Antibody substitutions against a PDZ domain-containing protein

The target was a PDZ domain-containing protein, with this sequence: TAGISFAIPSDKIRQFLAESYDRQKDAKKKYIGVRMMTLTPALAKELKTRHRDFPDITSGAYVMEVIAKTPAANGGLKDHDVIISINGQRISTATDVSAAIKRDDVLRIVVRRGNEDAILTIMPMEIDP

The starting antibody Fv, numbered sequentially along each chain, was: VH: QVQLVQSGAEVKKPGASVKVSCKASGYTFTSYGISWVRQAPGQGLEWMGWIYPKSGLTSYNQKLQGRVTMTTDTSTSTAYMELRSLRSDDTAVYYCARINPGSGGAFDYWGQGTLVTVSS VL: DIVMTQSPDSLAVSLGERATINCKSSQSVEAPDMTGDYLTWYQQKPGQPPKLLIYWADTLASGVPDRFSGSGSGTDFTLTISSLQAEDVAVYYCQSEVDGVYTFGQGTKLEIK

The predicted pose of the binder on its target:
């Protein structure tokens, strides 16, 4: 397939997302390319039922989907990671991630992945206004 | 060509259950979520929940939790929504819709709708 | 849960004139990774399923005429039809998603004056 369309396979869809983000008005903003949700005890319980390797934690920013060819993907973030801190600051909600992106140009992200923590370095990509 | 084809209309009595199917074609079923939305006669749209076939992860409208179950069968590319303990105010058209991550989670294709009538 | 409030509930606009529909969310709908706003508009004509119109607040879906446009950010969003056509008579819904929970606005009925 040559063009970009909504009927394109997953990698093409993720490329489309990155291109759509680049068209965003007023975007002096930095982004990393991940869909995430606030991890609550209820969501953690549901995820443990469906994914036996899901970590035993009940708060943080749950990574639902990492978009291909983005800072998140290049930095090694994976689906089902739980972000628990960025640059030494605790991450309790998905919104806490927004604050970190606004504040810093280099993100040292600690994720809980299965039974272990992983430390990732992600540099958000800027969108010129 | 993306299509979502739903099962036919149903008439139920209060207390019964209904299971509506949504057969997807024209795309990789496991790459997209499926959302269910209902619309009572003359009323607005009410989100019921979604399921991601790849992970099995679900999210349900809190008002319906305990009465609704969403499942998929990836071998037939079919999503199901079961609503239990039906009441007359569950009378509605029930839609399935595809969740497109490329559109920020927008519902880009919709089934034709399934009328479920609950009457005593 | 997030509340999505549309205004007005209904409006009548003359053919060829501008129609404006507002949507206000009870909290920010900005994606946590700063990608954009999770704000979607749908059009629903009688007897039909809803049709995707605009996503990411201001991006037109494939096949949607360019007389439709979306704007806004954060909590306040607007759908504009620059020159109303007869086929634009419909109910319009805004929608957002926060932490896996989707919410529709109550809908705005658009009619020809």
């Amino acid at each position: 397939t040559a063009g970009i369309s909504f009927a394109i396979p997953s990698d093409k869809i993720r490329q489309f997302l990155a291109e759509s983000y680049d068209r965003q008005k007023d975007a002096k903003k930095k982004y990393i390319g991940v869909r995430m949700m606030t991890l609550t005890p209820a969501l953690a319980k549901e995820l443990k039922t469906r994914h036996r390797d899901f970590p035993d934690i009940t708060s943080g920013a749950y990574v639902m989907e990492v978009i291909a060819k983005t800072p998140a993907a290049n930095g090694g973030l994976k689906d089902h990671d739980v972000i628990i801190s960025i640059n030494g600051q605790r991450i309790s909600t998905a919104t806490d991630v927004s604050a970190a992106i606004k504040r810093d140009d280099v993100l040292r992200i600690v994720v809980r992945r299965g039974n272990e923590d992983a430390i990732l370095t992600i540099m958000p990509m800027e969108i010129d206004p | 060509q993306v299509q979502l084809v739903q099962s036919g209309a149903e008439v139920k009595k209060p207390g019964a259950s209904v299971k509506v199917s949504c057969k997807a074609s024209g795309y990789t079923f496991t790459s997209y979520g499926i959302s269910w939305v209902r619309q009572a006669p003359g009323q607005g749209l009410e989100w019921m929940g979604w399921i991601y076939p790849k992970s099995g992860l679900t999210s349900y409208n809190q008002k319906l939790q305990g009465r609704v179950t969403m499942t998929t069968d990836t071998s037939t590319s079919t999503a199901y929504m079961e609503l239990r303990s039906l009441r007359s105010d569950d009378t509605a058209v029930y839609y399935c819709a595809r969740i497109n991550p490329g559109s920020g989670g927008a519902f880009d294709y919709w089934g034709q709708g399934t009328l479920v009538t609950v009457s005593s | 849960d997030i509340v999505m409030t549309q205004s007005p509930d209904s409006l009548a606009v003359s053919l060829g004139e501008r129609a404006t529909i507002n949507c206000k969310s009870s909290q920010s709908v900005e994606a946590p990774d700063m990608t954009g706003d999770y704000l979607t508009w749908y059009q629903q004509k009688p007897g039909q399923p809803p049709k995707l119109l605009i996503y990411w607040a201001d991006t037109l879906a494939s096949g949607v005429p360019d007389r439709f446009s979306g704007s806004g950010s954060g909590t306040d969003f607007t759908l504009t039809i620059s020159s109303l056509q007869a086929e634009d008579v419909a109910v319009y819904y805004c929608q957002s998603e926060v932490d896996g929970v989707y919410t529709f606005g109550q809908g705005t009925k658009l009619e020809i004056k």

Every structure and binding outcome here is a computed prediction, not a measurement.

Light-chain Glu97Lys, in CDR-L3, was predicted to make the antibody bind the target far worse. The glutamate had formed a salt bridge with Arg35, on a target strand, and the variant could not be placed reliably. Lysine probably turned an attraction into a repulsion, and the starting design remained the parent sequence.

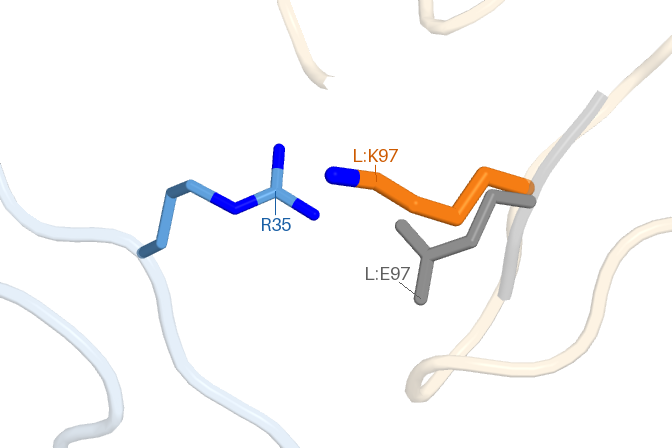
Light-chain Glu97Lys laid onto the earlier pose near target Arg35, with the old side chain gray, the new one orange and the target blue. Each close-up shows one of several predicted models, with close polar atoms joined by dashes; only those that persist from model to model count as bonds in the text.

In CDR-H2, heavy-chain Leu57Tyr decreased the predicted affinity. Leucine had rested against Leu47 on a target helix, a natural hydrophobic pairing. Tyrosine gave no dependable binding geometry, perhaps because its larger, rigid ring did not fit, and leucine stayed.

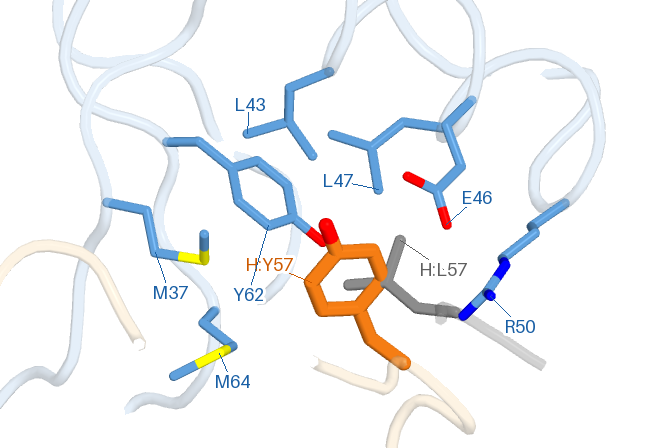
Heavy-chain Leu57Tyr, with target residues including Glu46, Leu47, Arg50 and Met64.

With light-chain Asp99Ser swapped in, the antibody ended up a weaker predicted binder. This CDR-L3 aspartate had lain against the target's Met37 and Thr38, hydrogen bonding to both the backbone and side chain of the threonine. The variant's placement was uncertain, but a shorter, neutral serine would plausibly struggle to keep those bonds. It was dropped.

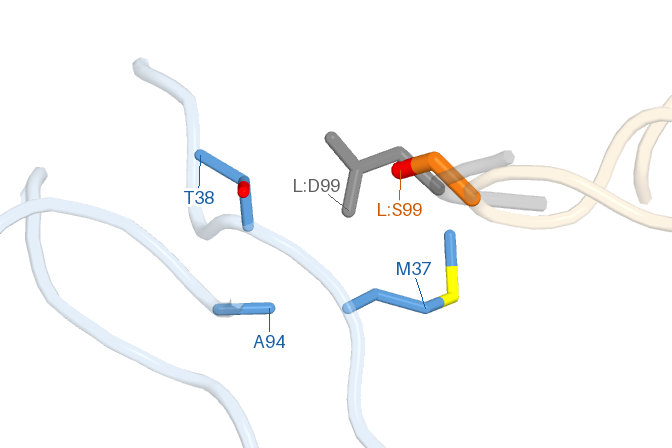
Light-chain Asp99Ser, with target Met37, Thr38 and Ala94.

For heavy-chain Thr58Lys, the computed call was about the same as the parent sequence. The CDR-H2 threonine had hydrogen bonded to the target's Glu46, whereas lysine sat near the like-charged Arg50. The pose shifted, and light-chain Pro32 lost a hydrogen bond to target Ser98. These changes looked unfavorable, so the contacts did not explain the even result. Threonine was retained.

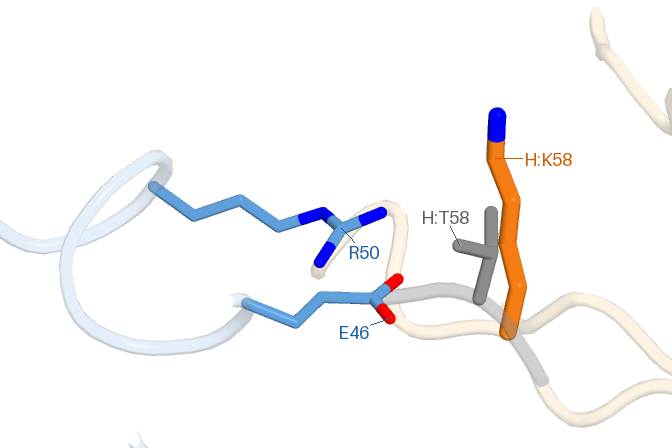
Heavy-chain Thr58Lys, with target Glu46 and Arg50.

Light-chain Thr35Phe made the antibody bind worse in the prediction. The CDR-L1 threonine had only grazed the target's Tyr31, and with phenylalanine no convincing complex emerged. The ring may have crowded the interface or disturbed the loop, and it was not carried forward.

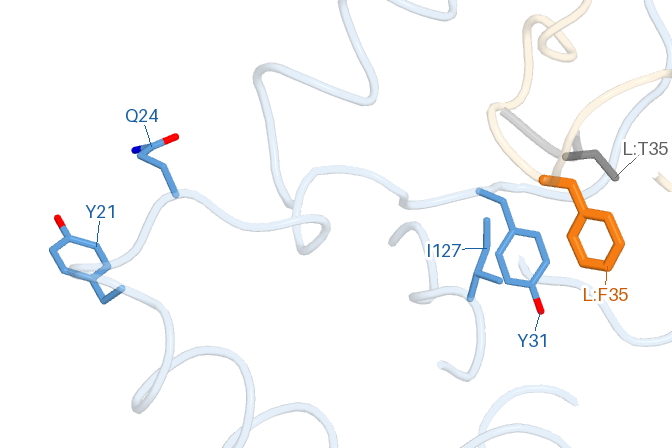
Light-chain Thr35Phe, with target Tyr21, Gln24, Tyr31 and Ile127.

Within CDR-L3, light-chain Gly100Glu sharply decreased the expected affinity. Glycine had just brushed the target's Met37, and the variant had no reliable pose. There may have been no room for a charged side chain beside that methionine, or the loop may have needed glycine's backbone freedom. The parent sequence was unchanged.

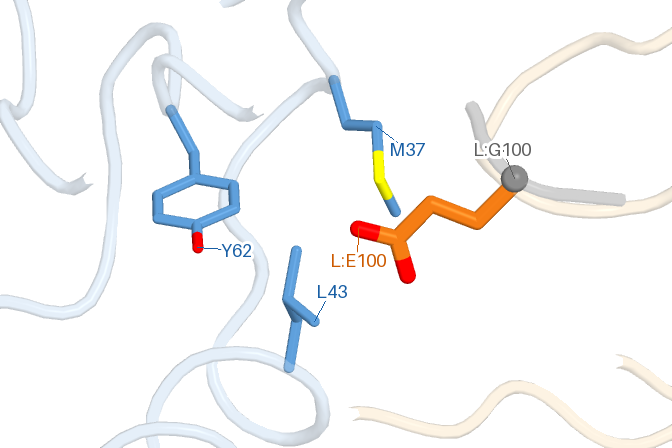
Light-chain Gly100Glu laid onto the earlier pose, with target Met37, Leu43 and Tyr62.

Swapping in heavy-chain Pro101Asn produced a far stronger predicted binder. The CDR-H3 proline had simply leaned on the target's Glu65, while asparagine packed against and hydrogen bonded to both Arg35 and Glu65. An amide can accept a hydrogen bond from arginine and donate one to glutamate, which likely suited these oppositely charged strand residues.

The pose also shifted. Heavy-chain Leu57 gained contact with target Glu46 and light-chain Tyr38 with target Arg35, while light-chain Pro32 lost one of its hydrogen bonds to target Ser98. This variant became the parent sequence.

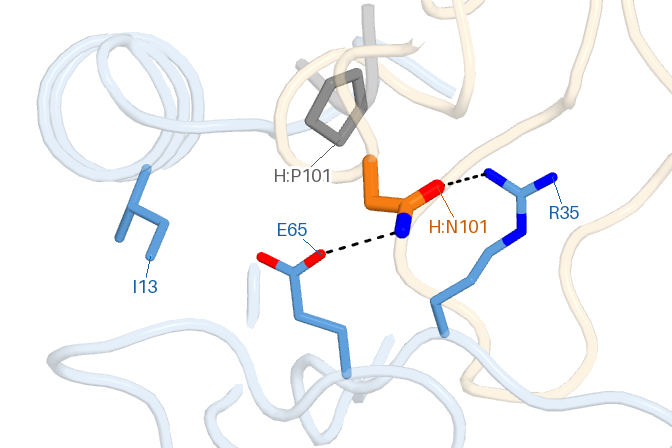
Heavy-chain Pro101Asn, with target Ile13, Arg35 and Glu65.

For light-chain Glu97Asn, the prediction was far worse binding. Asparagine could not replace the salt bridge to the target's Arg35, and the complex was not modelled with confidence. Since a neutral residue fared badly here just as a positive one had, glutamate's negative charge, perhaps together with its reach, seemed to be what mattered. Glutamate stayed.

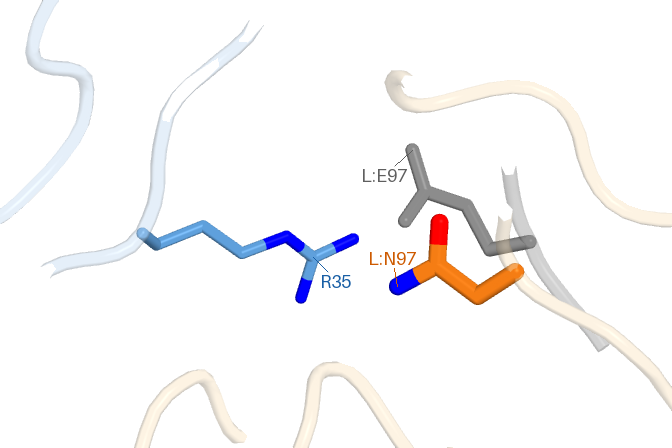
Light-chain Glu97Asn laid onto the earlier pose near target Arg35.

Heavy-chain Gly102Arg was predicted to make the antibody bind better. Glycine at this CDR-H3 position had scarcely reached Ile67, in a target loop, whereas arginine packed against it. No salt bridge appeared, so the benefit may have come from the long side chain covering hydrophobic surface. Arg102 joined Asn101 in the parent sequence.

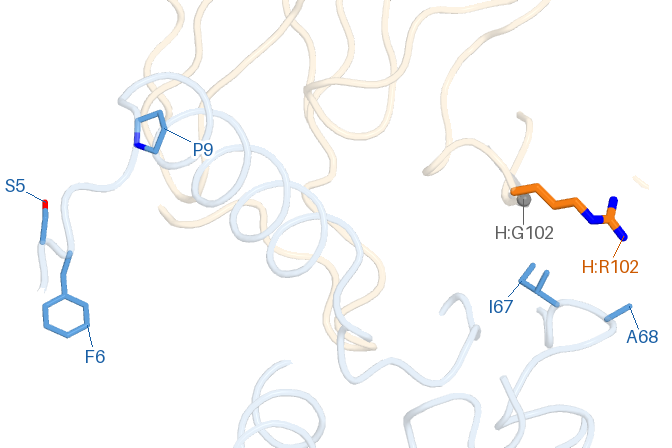
Heavy-chain Gly102Arg, with target residues including Pro9, Ile67 and Ala68.

In CDR-L1, light-chain Pro32Glu greatly reduced the modelled affinity. Proline had nestled against the target's Met36 and Ala94, with a backbone hydrogen bond to Ser98. Glutamate kept the alanine contact and that bond but lost the methionine, and heavy-chain Gly104 lost its backbone hydrogen bond to target Arg35. A flexible, charged residue was probably a poor match for this nonpolar spot between strand and helix, and proline was kept.

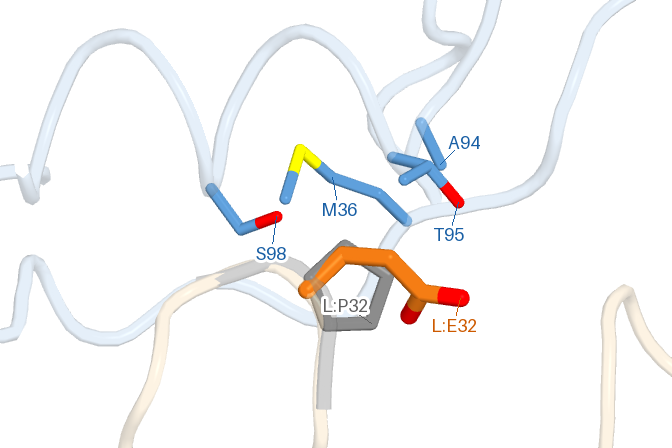
Light-chain Pro32Glu, with target Met36, Ala94, Thr95 and Ser98.

With light-chain Ala31His in place, the antibody ended up a much weaker predicted binder. This CDR-L1 alanine had made no consistent contact with the target. In a shifted pose, histidine's backbone hydrogen bonded to target Ser98, light-chain Glu30 engaged the same serine, and light-chain Thr35 formed a backbone bond with target Lys30.

However, light-chain Met34 came away from target Ser98 and Ile101, and heavy-chain Gly104 lost its bond to target Arg35. The new contacts apparently did not make up for the rearrangement, and alanine remained.

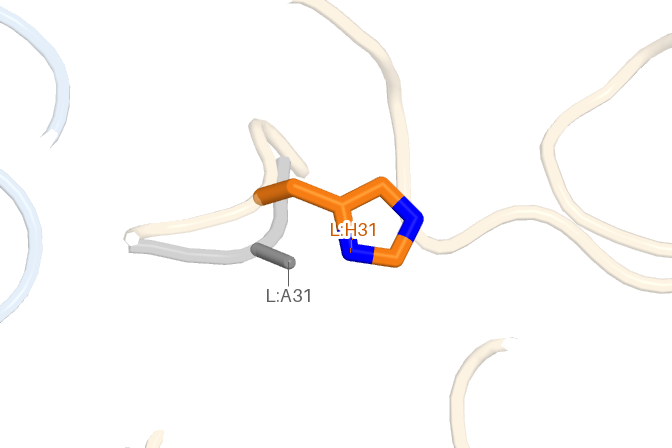
Light-chain Ala31His, with no target residue close enough to be drawn.

For heavy-chain Ser55Thr, the computed verdict was little difference. The CDR-H2 serine had been in only glancing contact with the target's Arg50, His51 and His80. Threonine packed against His51 and hydrogen bonded to it through the backbone, but heavy-chain Trp50 lost contact with target Met64. The gain and loss may have cancelled, and the parent sequence kept serine.

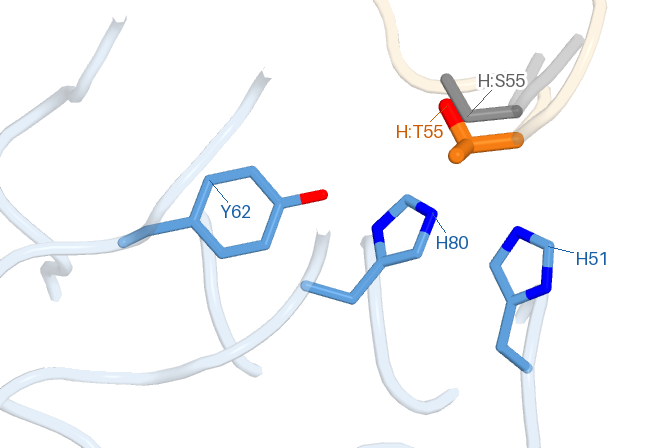
Heavy-chain Ser55Thr, with target His51, Tyr62 and His80.

Heavy-chain Ser55Leu left the antibody binding about as well as before in the prediction. Leucine also made a backbone hydrogen bond to the target's His51, without threonine's packing. With serine, threonine and leucine all faring alike, this side chain seemed to contribute little, and the substitution was not adopted.

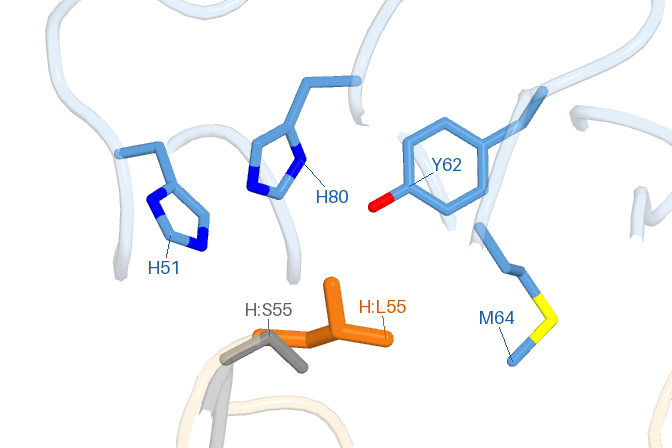
Heavy-chain Ser55Leu, with target His51, Tyr62, Met64 and His80.

Within CDR-L1, light-chain Asp33Leu steeply lowered the predicted affinity. Aspartate had packed against the target's Ile32 and Val34 and hydrogen bonded to the backbone of Gly33 and Val34, where a loop runs into a strand. Leucine kept the Val34 packing and a backbone-to-backbone bond with Ile32, but its side chain could not hydrogen bond.

The pose moved, light-chain Pro32 lost its backbone bond to target Ser98, and light-chain Met34 left target Ser98 and Ile101. The carboxylate had probably anchored the whole loop, and it was retained.

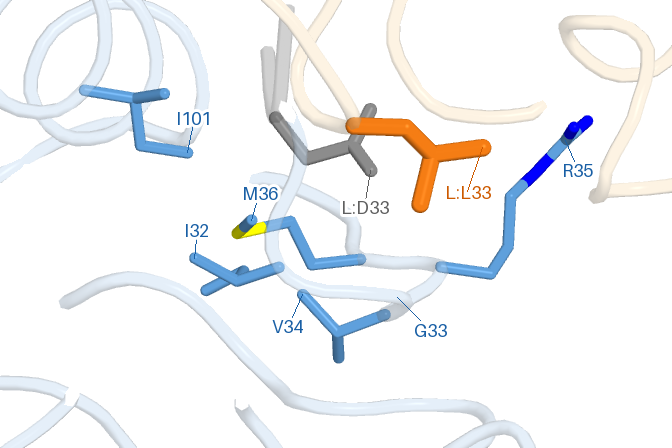
Light-chain Asp33Leu, with target residues including Ile32, Gly33, Val34 and Ile101.

Swapping in light-chain Met34Ile gave a stronger predicted binder. The CDR-L1 methionine had touched the target's Tyr31 and the helix residues Ser98, Ile101 and Lys102. Isoleucine kept Tyr31 and met Lys29 in place of the helix, while neighboring light-chain Thr35 gained hydrogen bonds to the backbone of target Lys30.

Heavy-chain Leu57 traded target Leu47 for Met64, heavy-chain Thr58 lost its bond to target Glu46, and light-chain Asp33 lost its bond to target Gly33. The shorter, branched side chain may have seated CDR-L1 better along the target strand, though such mixed changes left the cause uncertain. The substitution was kept.

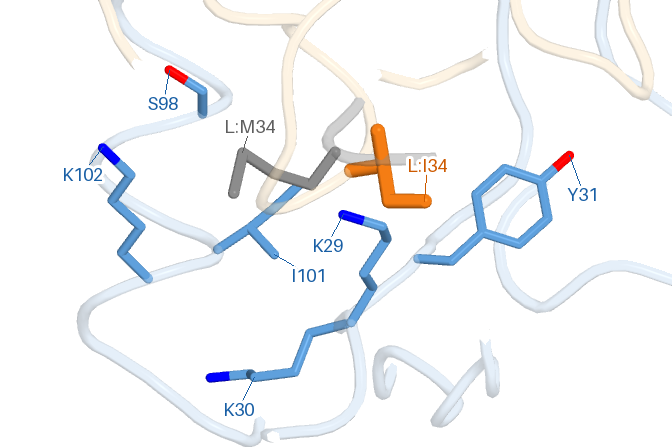
Light-chain Met34Ile, with target Lys29, Lys30, Tyr31, Ser98, Ile101 and Lys102.

The best design overall combined heavy-chain Pro101Asn and Gly102Arg with light-chain Met34Ile. It had a confidently modelled interface and was predicted to bind far better than the starting antibody.

Its sequence was: VH: QVQLVQSGAEVKKPGASVKVSCKASGYTFTSYGISWVRQAPGQGLEWMGWIYPKSGLTSYNQKLQGRVTMTTDTSTSTAYMELRSLRSDDTAVYYCARINNRSGGAFDYWGQGTLVTVSS VL: DIVMTQSPDSLAVSLGERATINCKSSQSVEAPDITGDYLTWYQQKPGQPPKLLIYWADTLASGVPDRFSGSGSGTDFTLTISSLQAEDVAVYYCQSEVDGVYTFGQGTKLEIK

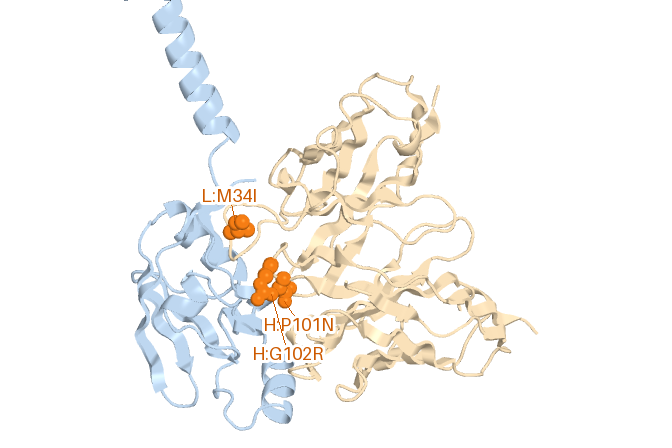
The final complex, with the target pale blue, the antibody pale orange and the side chains that differ from the start as orange spheres.

Against this target, the predictions favored surrounding its Arg35 with polar partners: glutamate at light-chain 97 for the salt bridge, and asparagine at heavy-chain 101 to link it with target Glu65. They also favored aspartates at light-chain 33 and 99, which hydrogen bonded to the target's backbone at Val34 and Thr38.

For packing, they favored proline at light-chain 32 against target Met36 and Ala94, isoleucine at light-chain 34 against target Lys29 and Tyr31, and a long arginine at heavy-chain 102 over target Ile67. Leucine was preferred to tyrosine at heavy-chain 57, where it finished beside target Met64 along with heavy-chain Trp50 and Tyr52.

The substitutions tried at heavy-chain 55 and 58 made little predicted difference. The predictions argued against removing the acidic side chains at light-chain 33, 97 and 99, putting glutamate at light-chain 32, or enlarging light-chain Ala31, Thr35 and Gly100, even though those small residues had initially made little or no contact with the target.